# Mutating a helical minibinder against a bacterial ABC transporter

The target was a bacterial ABC transporter, possibly a single domain of it. Its site spanned helices, strands and loops, mixing aromatic and aliphatic side chains with polar and charged ones.

Target sequence: MISIRSVSKTFTSPSGEDLRVLQEVSLEIPAGASVAIQGPSGSGKSTLLGLMAGLDQPTAGEVVVNGQSITGLGELALSRFRAQNLGFVFQAYHLLPHFSALQNVMIAAEIAGLAGAGAKALEALARVGLQERAEHLPAQLSGGECQRVALARAIVARPPILLCDEPTGSLDPRNADRVFDLLLELQRDLGATLVLVTHDAHLAGRMGLHITLERGRIVAGAA

The binder was a 64-residue minibinder with two helices joined by a loop.

Starting sequence: MSPKKRRWHKKLVELYFELMDLMYNLDKYQKIPSPNAEEKIKEILERMDEVSKEALEYFKLLAQ

Computed backbone of the complex, before any changes:
Amino acid sequence: MISIRSVSKTFTSPSGEDLRVLQEVSLEIPAGASVAIQGPSGSGKSTLLGLMAGLDQPTAGEVVVNGQSITGLGELALSRFRAQNLGFVFQAYHLLPHFSALQNVMIAAEIAGLAGAGAKALEALARVGLQERAEHLPAQLSGGECQRVALARAIVARPPILLCDEPTGSLDPRNADRVFDLLLELQRDLGATLVLVTHDAHLAGRMGLHITLERGRIVAGAA
Amino acid sequence: MSPKKRRWHKKLVELYFELMDLMYNLDKYQKIPSPNAEEKIKEILERMDEVSKEALEYFKLLAQ
């Protein structure tokens, strides 16, 4: 269960202006649900996702995950929260360039405190079809392969929540379809709550719940 | 886990979550217009490179 309670977010720009990126957003996401968050560029989608991840703090309101408020938690508590609860998939992959594919997945398993991190990471790579490329660096991988490593990294600790920010947005259409199918398989196998930020109506149509953000406000969708 | 390995693990955790914060902010500056976005992106990329290299060192120590 992810509960967003009257959340607002304001950034002070370098020029000193306040930018109201989110304005009193309220949203309830049931455990195990798949949710698409849609909207134009600049609507606040990625900011909302970052607040759910505890990577940023709201200016006002509260974020509650599984009955625990993460608003106002200290750095250590937030780190534990993320390690135990979240897999995050970035559009830009964000693989560590000096880590092999296997090491990129292993570090997430190590962070989560899993026993046998190497074996679990190799198993996660096998699930995304990359066991034969385990020792390759990100520079030696295609964009589709990089995103599959990122998926393996996101799921290796079997998190209850998957947060995905345009996970196929940097991929050609054929790879995008393959990666998205894989994401849905992984989500189903985990029973995880999936929150997808996307501008692609076709991908959004495959989610169970839909919301639309415009100018920092929910303008359509069931919470 | 030995006290030495616990210390290395704690450091690795700290570095990894600094990387996540940097990744999130990198994406933010790339999507939201800013007068100094290019300079901020350069700073973030440089810091990410530094932190990832240090993280690799601790990761290797834990794998021994």

In the starting model, the binder's first helix ran from target Glu110 and Ile111, past Phe90 and His94, to Ser46. Its second helix lay against target His98 and Phe99. All structures and binding effects here, however plausible, were computed rather than measured. Each candidate was made from the best design so far and compared with it.

## The second helix and the rim of the site

Status of Ser52Phe: predicted affinity fell sharply versus the starting design. The small serine on the binder's second helix had only grazed target Leu96, His98 and Phe99. With phenylalanine there, no reliable bound arrangement emerged. The ring may have been too large for the gap, though there were no trustworthy new contacts to confirm that. Ser52 stayed.

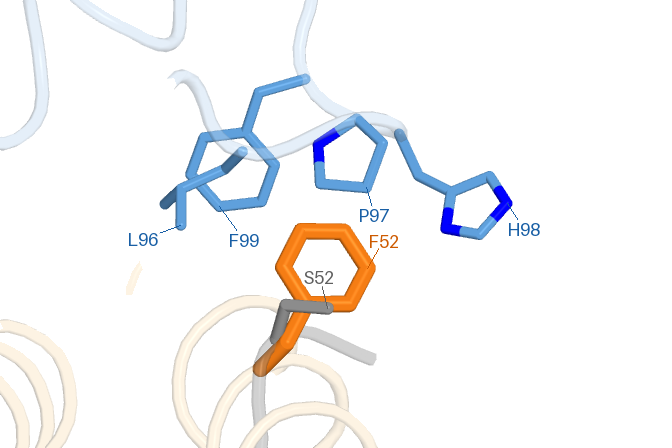
Binder Ser52Phe beside target Leu96, Pro97, His98 and Phe99, with the old side chain in gray, the new one in orange and target residues in blue. Only one of the repeated predictions is pictured each time, with dashes for its possible hydrogen bonds; some don't hold up in repeat predictions, and the text doesn't count them.

The Lys28Arg change was predicted to be neutral for binding. Lysine, late in the first helix, had brushed target Phe11, and arginine settled against that ring, as its flat guanidinium group often does. Elsewhere, binder Asp49 lost its hydrogen bond to target His98. The mutation was not kept.

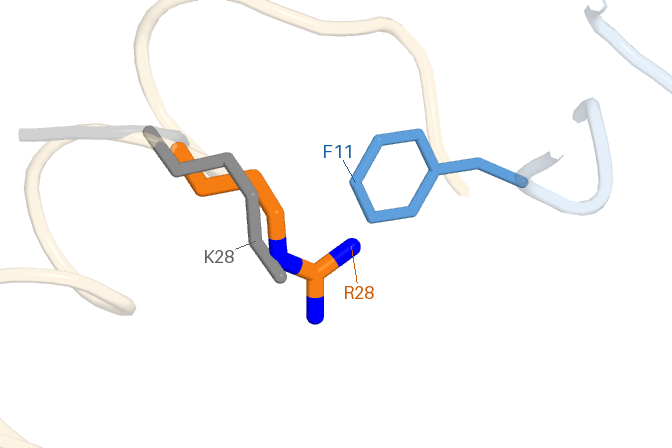
Binder Lys28Arg beside target Phe11.

Binding was examined for the Phe59Met variant, and the computed result was a gain over the starting design. Phenylalanine on the second helix had rested against target Phe99, Gln103, Met106 and Ile107, and methionine kept all of these except Gln103. No added contact explained the gain, but a flexible side chain may have fitted this largely hydrophobic patch more comfortably than a rigid ring. Phe59Met was carried forward.

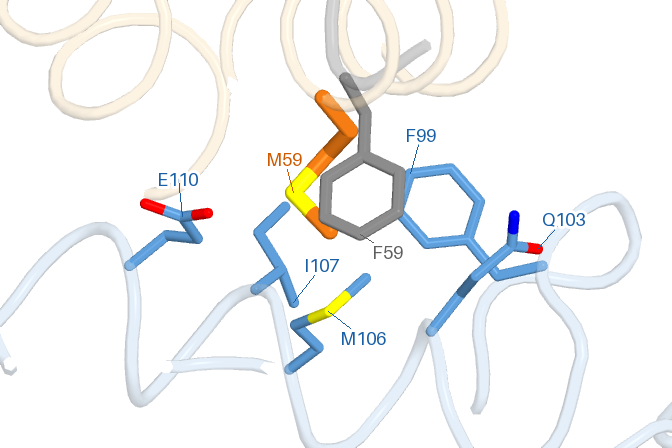
Binder Phe59Met with target Phe99, Gln103, Met106, Ile107 and Glu110.

## Around the middle of the first helix

The candidate combining Met20Lys, Asn36Leu and Lys53Tyr greatly underperformed the best design so far in modelled binding. Binder Met20 had touched target Leu55, and Asn36 in the binder's loop had touched target Pro14; neither replacement held a stable contact. Tyr53 lay against target His98, as the lysine had. Binder Met23 also left target Phe90, and binder Asp27 lost its hydrogen bond to target His94. Placing a charge near a hydrophobic surface was a plausible cause, but no mutation was tested alone. All three were dropped.

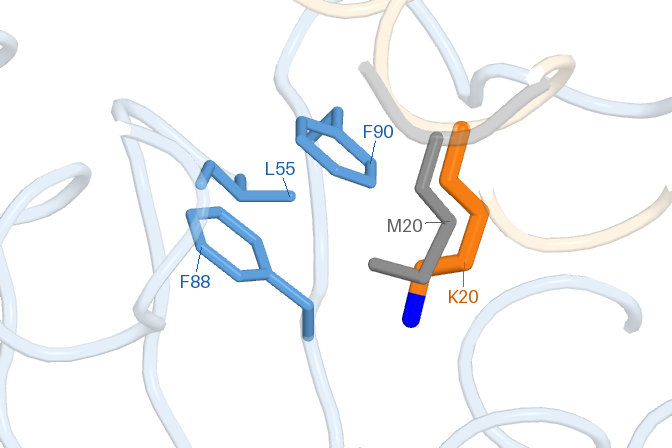
Binder Met20Lys near target Leu55, Phe88 and Phe90.

Status of Tyr24Ile: predicted affinity was greatly diminished versus the best design so far. Tyrosine had reached from the first helix to target Gly50 and Leu55, whereas the shorter, branched isoleucine met His94 instead. Binder His9 gained a hydrogen bond to the backbone of target Ile111, and binder Met20 replaced Met23 against target Phe90. The hydrogen bond from binder Asp27 to target His94 disappeared, as did the contact of binder Lys53 with target His98. Hydrophobicity alone apparently could not replace the ring's reach and shape, and Tyr24 stayed.

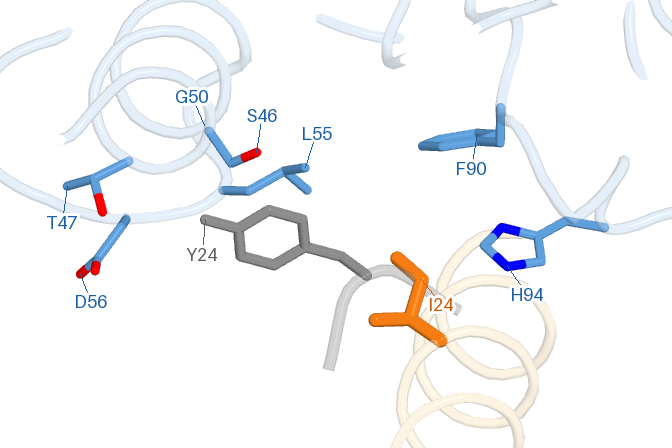
Binder Tyr24Ile with target residues including Gly50, Leu55, Phe90 and His94.

The Tyr24Glu change badly hurt computed binding. Glutamate gave up target Gly50 and Leu55 and scarcely reached His94. Binder His9, Val13 and Met23 found new contacts with target Ile111, Ser79 and Leu95, respectively, but binder Met23, Asp27 and Lys53 lost their packing against target Phe90, His94 and His98. Since an aliphatic and an acidic replacement both fared poorly, the missing aromatic ring seemed a likelier common cause than charge. The candidate was set aside.

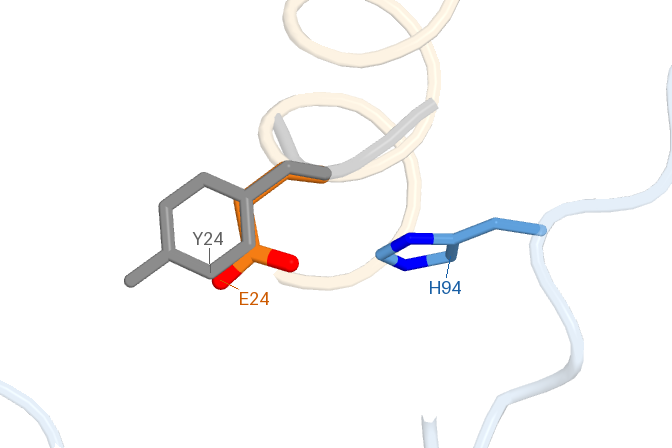
Binder Tyr24Glu near target His94, with the old binder laid onto the new pose.

## The flanks of the interface and the loop

For the Asp49Gly variant, the predicted result was a loss of binding relative to the best design so far. Aspartate on the second helix had hydrogen-bonded to target His98, while glycine made no lasting contact. A new salt bridge between binder Lys31 and target Asp165 did not compensate. The His98 bond had also vanished with Lys28Arg at no evident cost, so glycine's tendency to destabilize helices may have contributed here. Asp49 was retained.

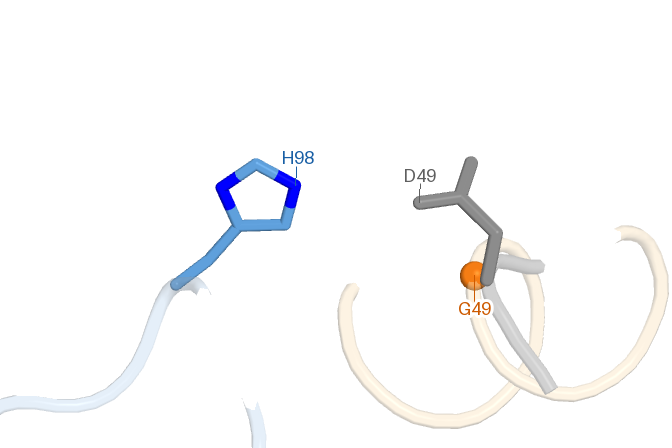
Binder Asp49Gly beside target His98.

The Phe17Arg variant's modelled binding outperformed that of the best design so far. Phenylalanine on the first helix had lain against target Ser79, Arg82, Ala83 and Ile111. Arginine kept only Ser79, and the binder shifted on the target. Binder His9 traded its hydrogen bond to the backbone of target Glu110 for one to the side chain, and both it and binder Val13 now leaned on that glutamate. Binder His9 and Leu12 drew away from target Ile111 and Ile107, respectively. The benefit probably came from this new seating more than from the arginine's own contact. Phe17Arg was carried forward with Phe59Met.

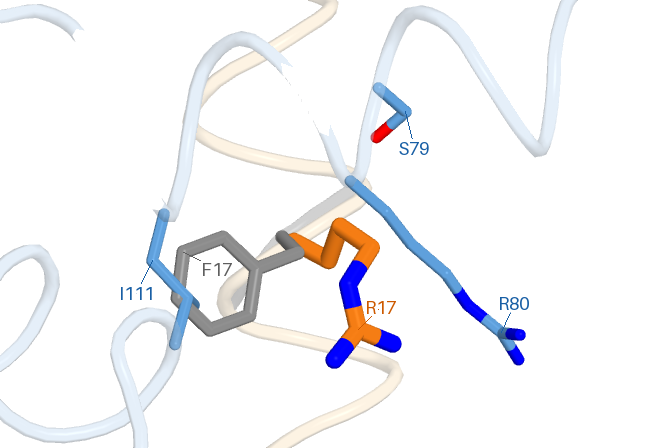
Binder Phe17Arg near target Ser79, Arg80 and Ile111, with the old binder laid onto the new pose.

Status of Leu56Ile: predicted affinity stayed about level with the best design so far. Both isomers sat on the second helix against the ring of target Phe99, suggesting that this hydrophobic contact tolerated different branching. Leu56 remained.

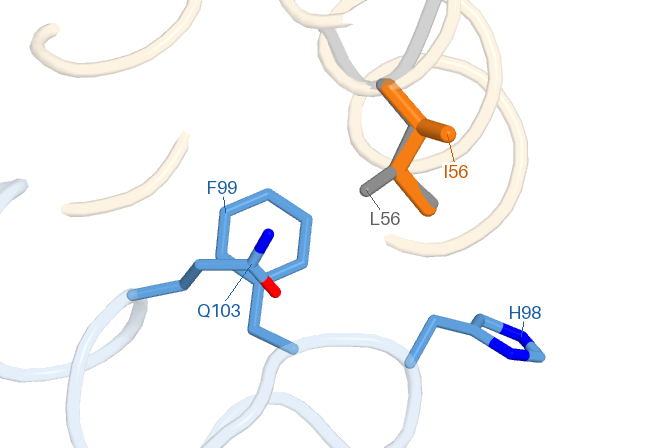
Binder Leu56Ile with target His98, Phe99 and Gln103.

The Leu56Val change was roughly neutral for computed binding. The smaller valine still reached target Phe99, although binder Ser52 lost its contact with that ring. Position 56 appeared to accept any of the branched aliphatic side chains tried, and leucine again stayed.

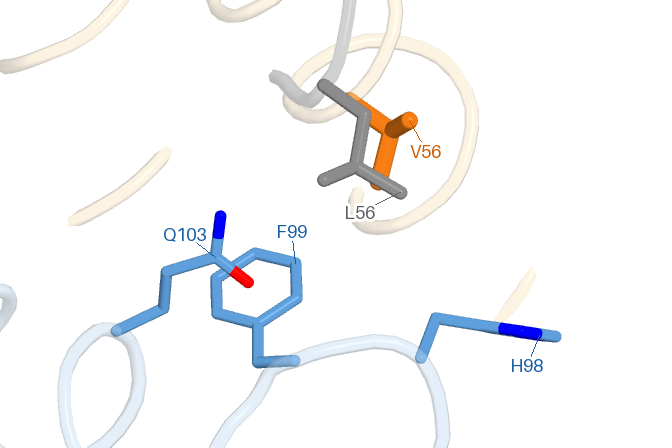
Binder Leu56Val with target His98, Phe99 and Gln103.

Binding was modelled for the Asn36Gly variant, and the result was near parity with the best design so far. In the current pose, neither asparagine nor glycine at this loop position held on to the target, which fitted the lack of effect. The mutation was not adopted.

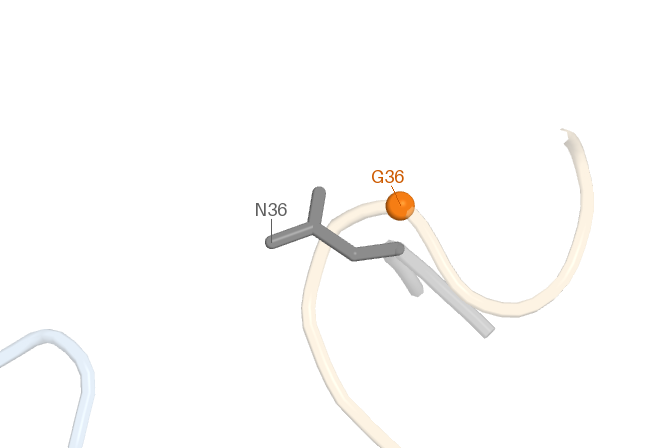
Binder Asn36Gly, with no target residue close enough to be drawn.

## The binding face of the first helix

The candidate with Met20Leu, Tyr24Asp and Ala55Phe fell far below the best design so far in predicted binding. In the shifted pose, binder Met20 had lain against target Ile107 and Ile111, and binder Tyr24 against target Leu55, Arg82, Phe88 and Phe90. Ala55, on the binder's second helix, had just skimmed target Phe99. The variant could not be placed on the target with confidence. Losing Tyr24 was a natural suspect given its earlier replacements, but the bulk of Phe55 or the branching of Leu20 could also have mattered. None was kept.

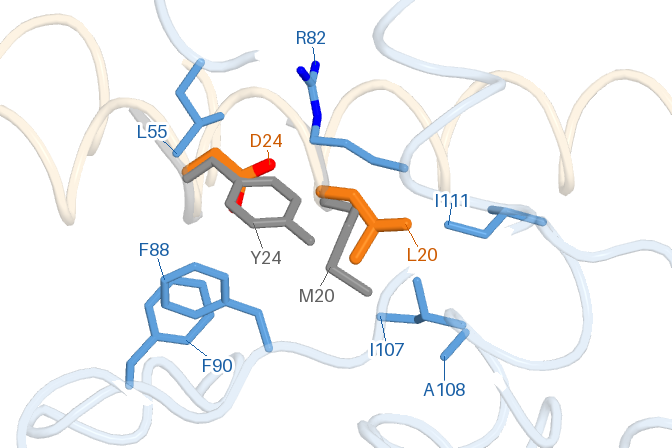
Binder Tyr24Asp and Met20Leu near target Leu55, Arg82, Phe88, Phe90, Ile107 and Ile111, with the variant laid onto the earlier design's pose.

Status of Tyr16Met, Met23Ile and Asp27Trp together: predicted affinity improved over the best design so far. Met16 kept the tyrosine's contacts with target Ile107 and Glu110 but gave up Phe99. Ile23 kept target His94 and Leu96 and added Phe90. Binder Asp27 had touched target Phe90 and hydrogen-bonded to His94, but sat close to the like charge of target Asp165. Tryptophan instead spread across target Ser46, Leu49, Gly50, Leu55, Phe88 and Phe90, and both touched and hydrogen-bonded to Asp165.

Nearby, binder Lys28 met target Leu55, and binder Gln30 and Lys31 formed hydrogen bonds to target His94 and Gln91, respectively. Filling a pocket while replacing charge repulsion with an indole hydrogen bond was a reasonable explanation, although the mutations' separate shares were unknown. All three were carried forward.

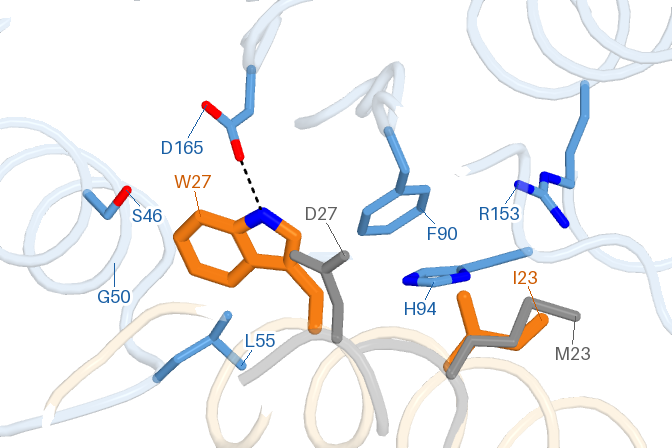
Binder Asp27Trp and Met23Ile with target residues including Ser46, Leu55, Phe90, His94 and Asp165.

The Leu19Ile change was computed to be about neutral for binding. Isoleucine touched target Leu96 and Phe99, as leucine had. Binder Met20 and Pro35 gained contacts with target Phe90 and Pro14, while binder Ile23 left target Leu96, and binder Lys31 and Asp49 lost their hydrogen bonds to target Gln91 and His98. These changes may have offset one another. Leu19 stayed.

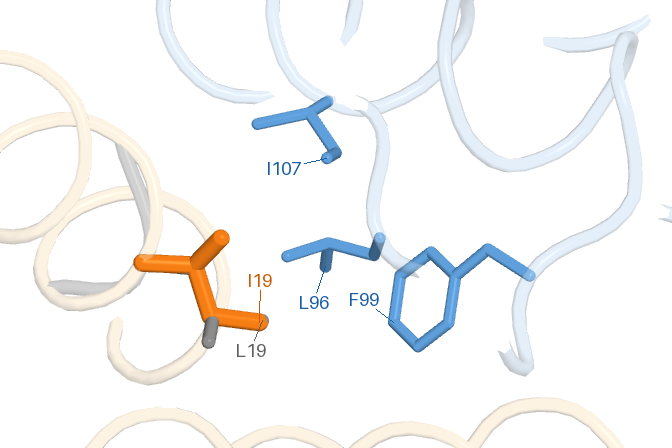
Binder Leu19Ile with target Leu96, Phe99 and Ile107.

For the variant carrying Met16Lys, Trp27Tyr and Met48Leu, predicted binding was roughly at parity with the best design so far. Lys16 kept the contacts with target Ile107 and Glu110 and added a salt bridge to the latter. Tyr27 retained target Leu55, Phe88, Phe90 and the hydrogen bond to Asp165, but no longer reached Ser46, Leu49 or Gly50. Position 48 on the second helix only brushed target Leu96 with either side chain.

Binder Met20 and Lys31 gained contacts with target Arg153 and Ser46. Binder His9 and Lys31 lost their hydrogen bonds to target Glu110 and Gln91, and binder Val13 left Glu110. Tyrosine seemed able to play much of tryptophan's role, though the salt bridge could have masked a cost. The candidate was not adopted.

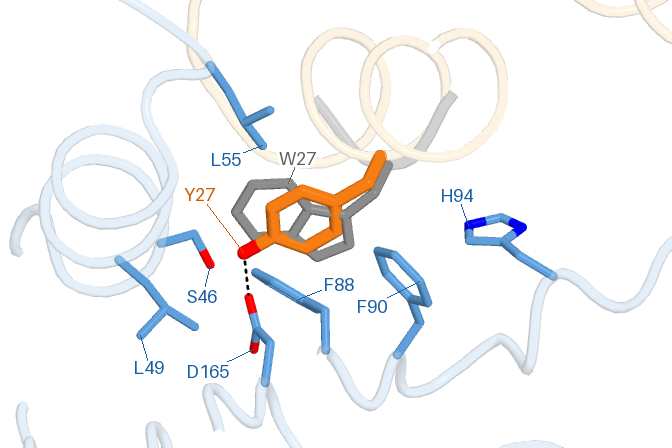
Binder Trp27Tyr with target residues including Leu55, Phe88, Phe90 and Asp165.

## The whole interface

The best design overall carried Tyr16Met, Phe17Arg, Met23Ile, Asp27Trp and Phe59Met, and its predicted binding was far better than that of the starting design.

Final sequence: MSPKKRRWHKKLVELMRELMDLIYNLWKYQKIPSPNAEEKIKEILERMDEVSKEALEYMKLLAQ

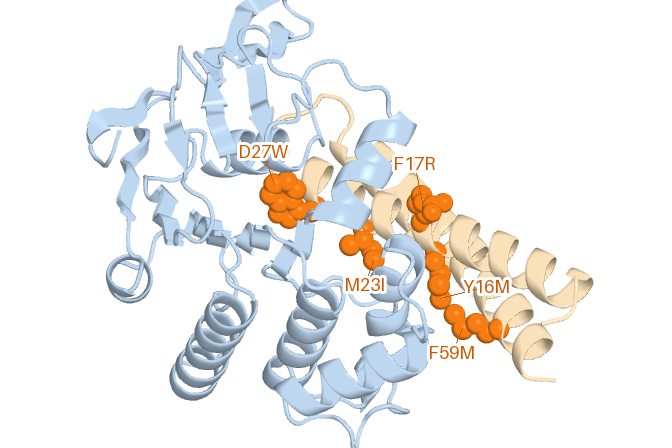
The final complex, with the target in pale blue, the binder in pale orange and the side chains that differ from the start as orange spheres.

The predictions favored aromatic side chains on the first helix facing target Leu55, Phe88 and Phe90. That meant tyrosine at binder position 24 and, judging only from combined mutations, a ring at 27 able to donate a hydrogen bond to target Asp165. Nonpolar side chains at binder positions 19, 20 and 23 covered target Leu96, Phe99, Ile107 and Ile111. Arginine was preferred to phenylalanine at 17, and binder His9, Asp21, Gln30 and Lys31 supplied polar contacts to target Glu110, Arg82, His94 and Asp165, respectively.

On the second helix, the predictions favored methionine at 59, a branched aliphatic residue at 56 and a small one at 52 around target Phe99, with aspartate at 49 facing target His98. They argued against replacing Tyr24, adding a bulky ring at 52 or putting glycine at 49 and, less certainly, against lysine at 20 or an acid at 27.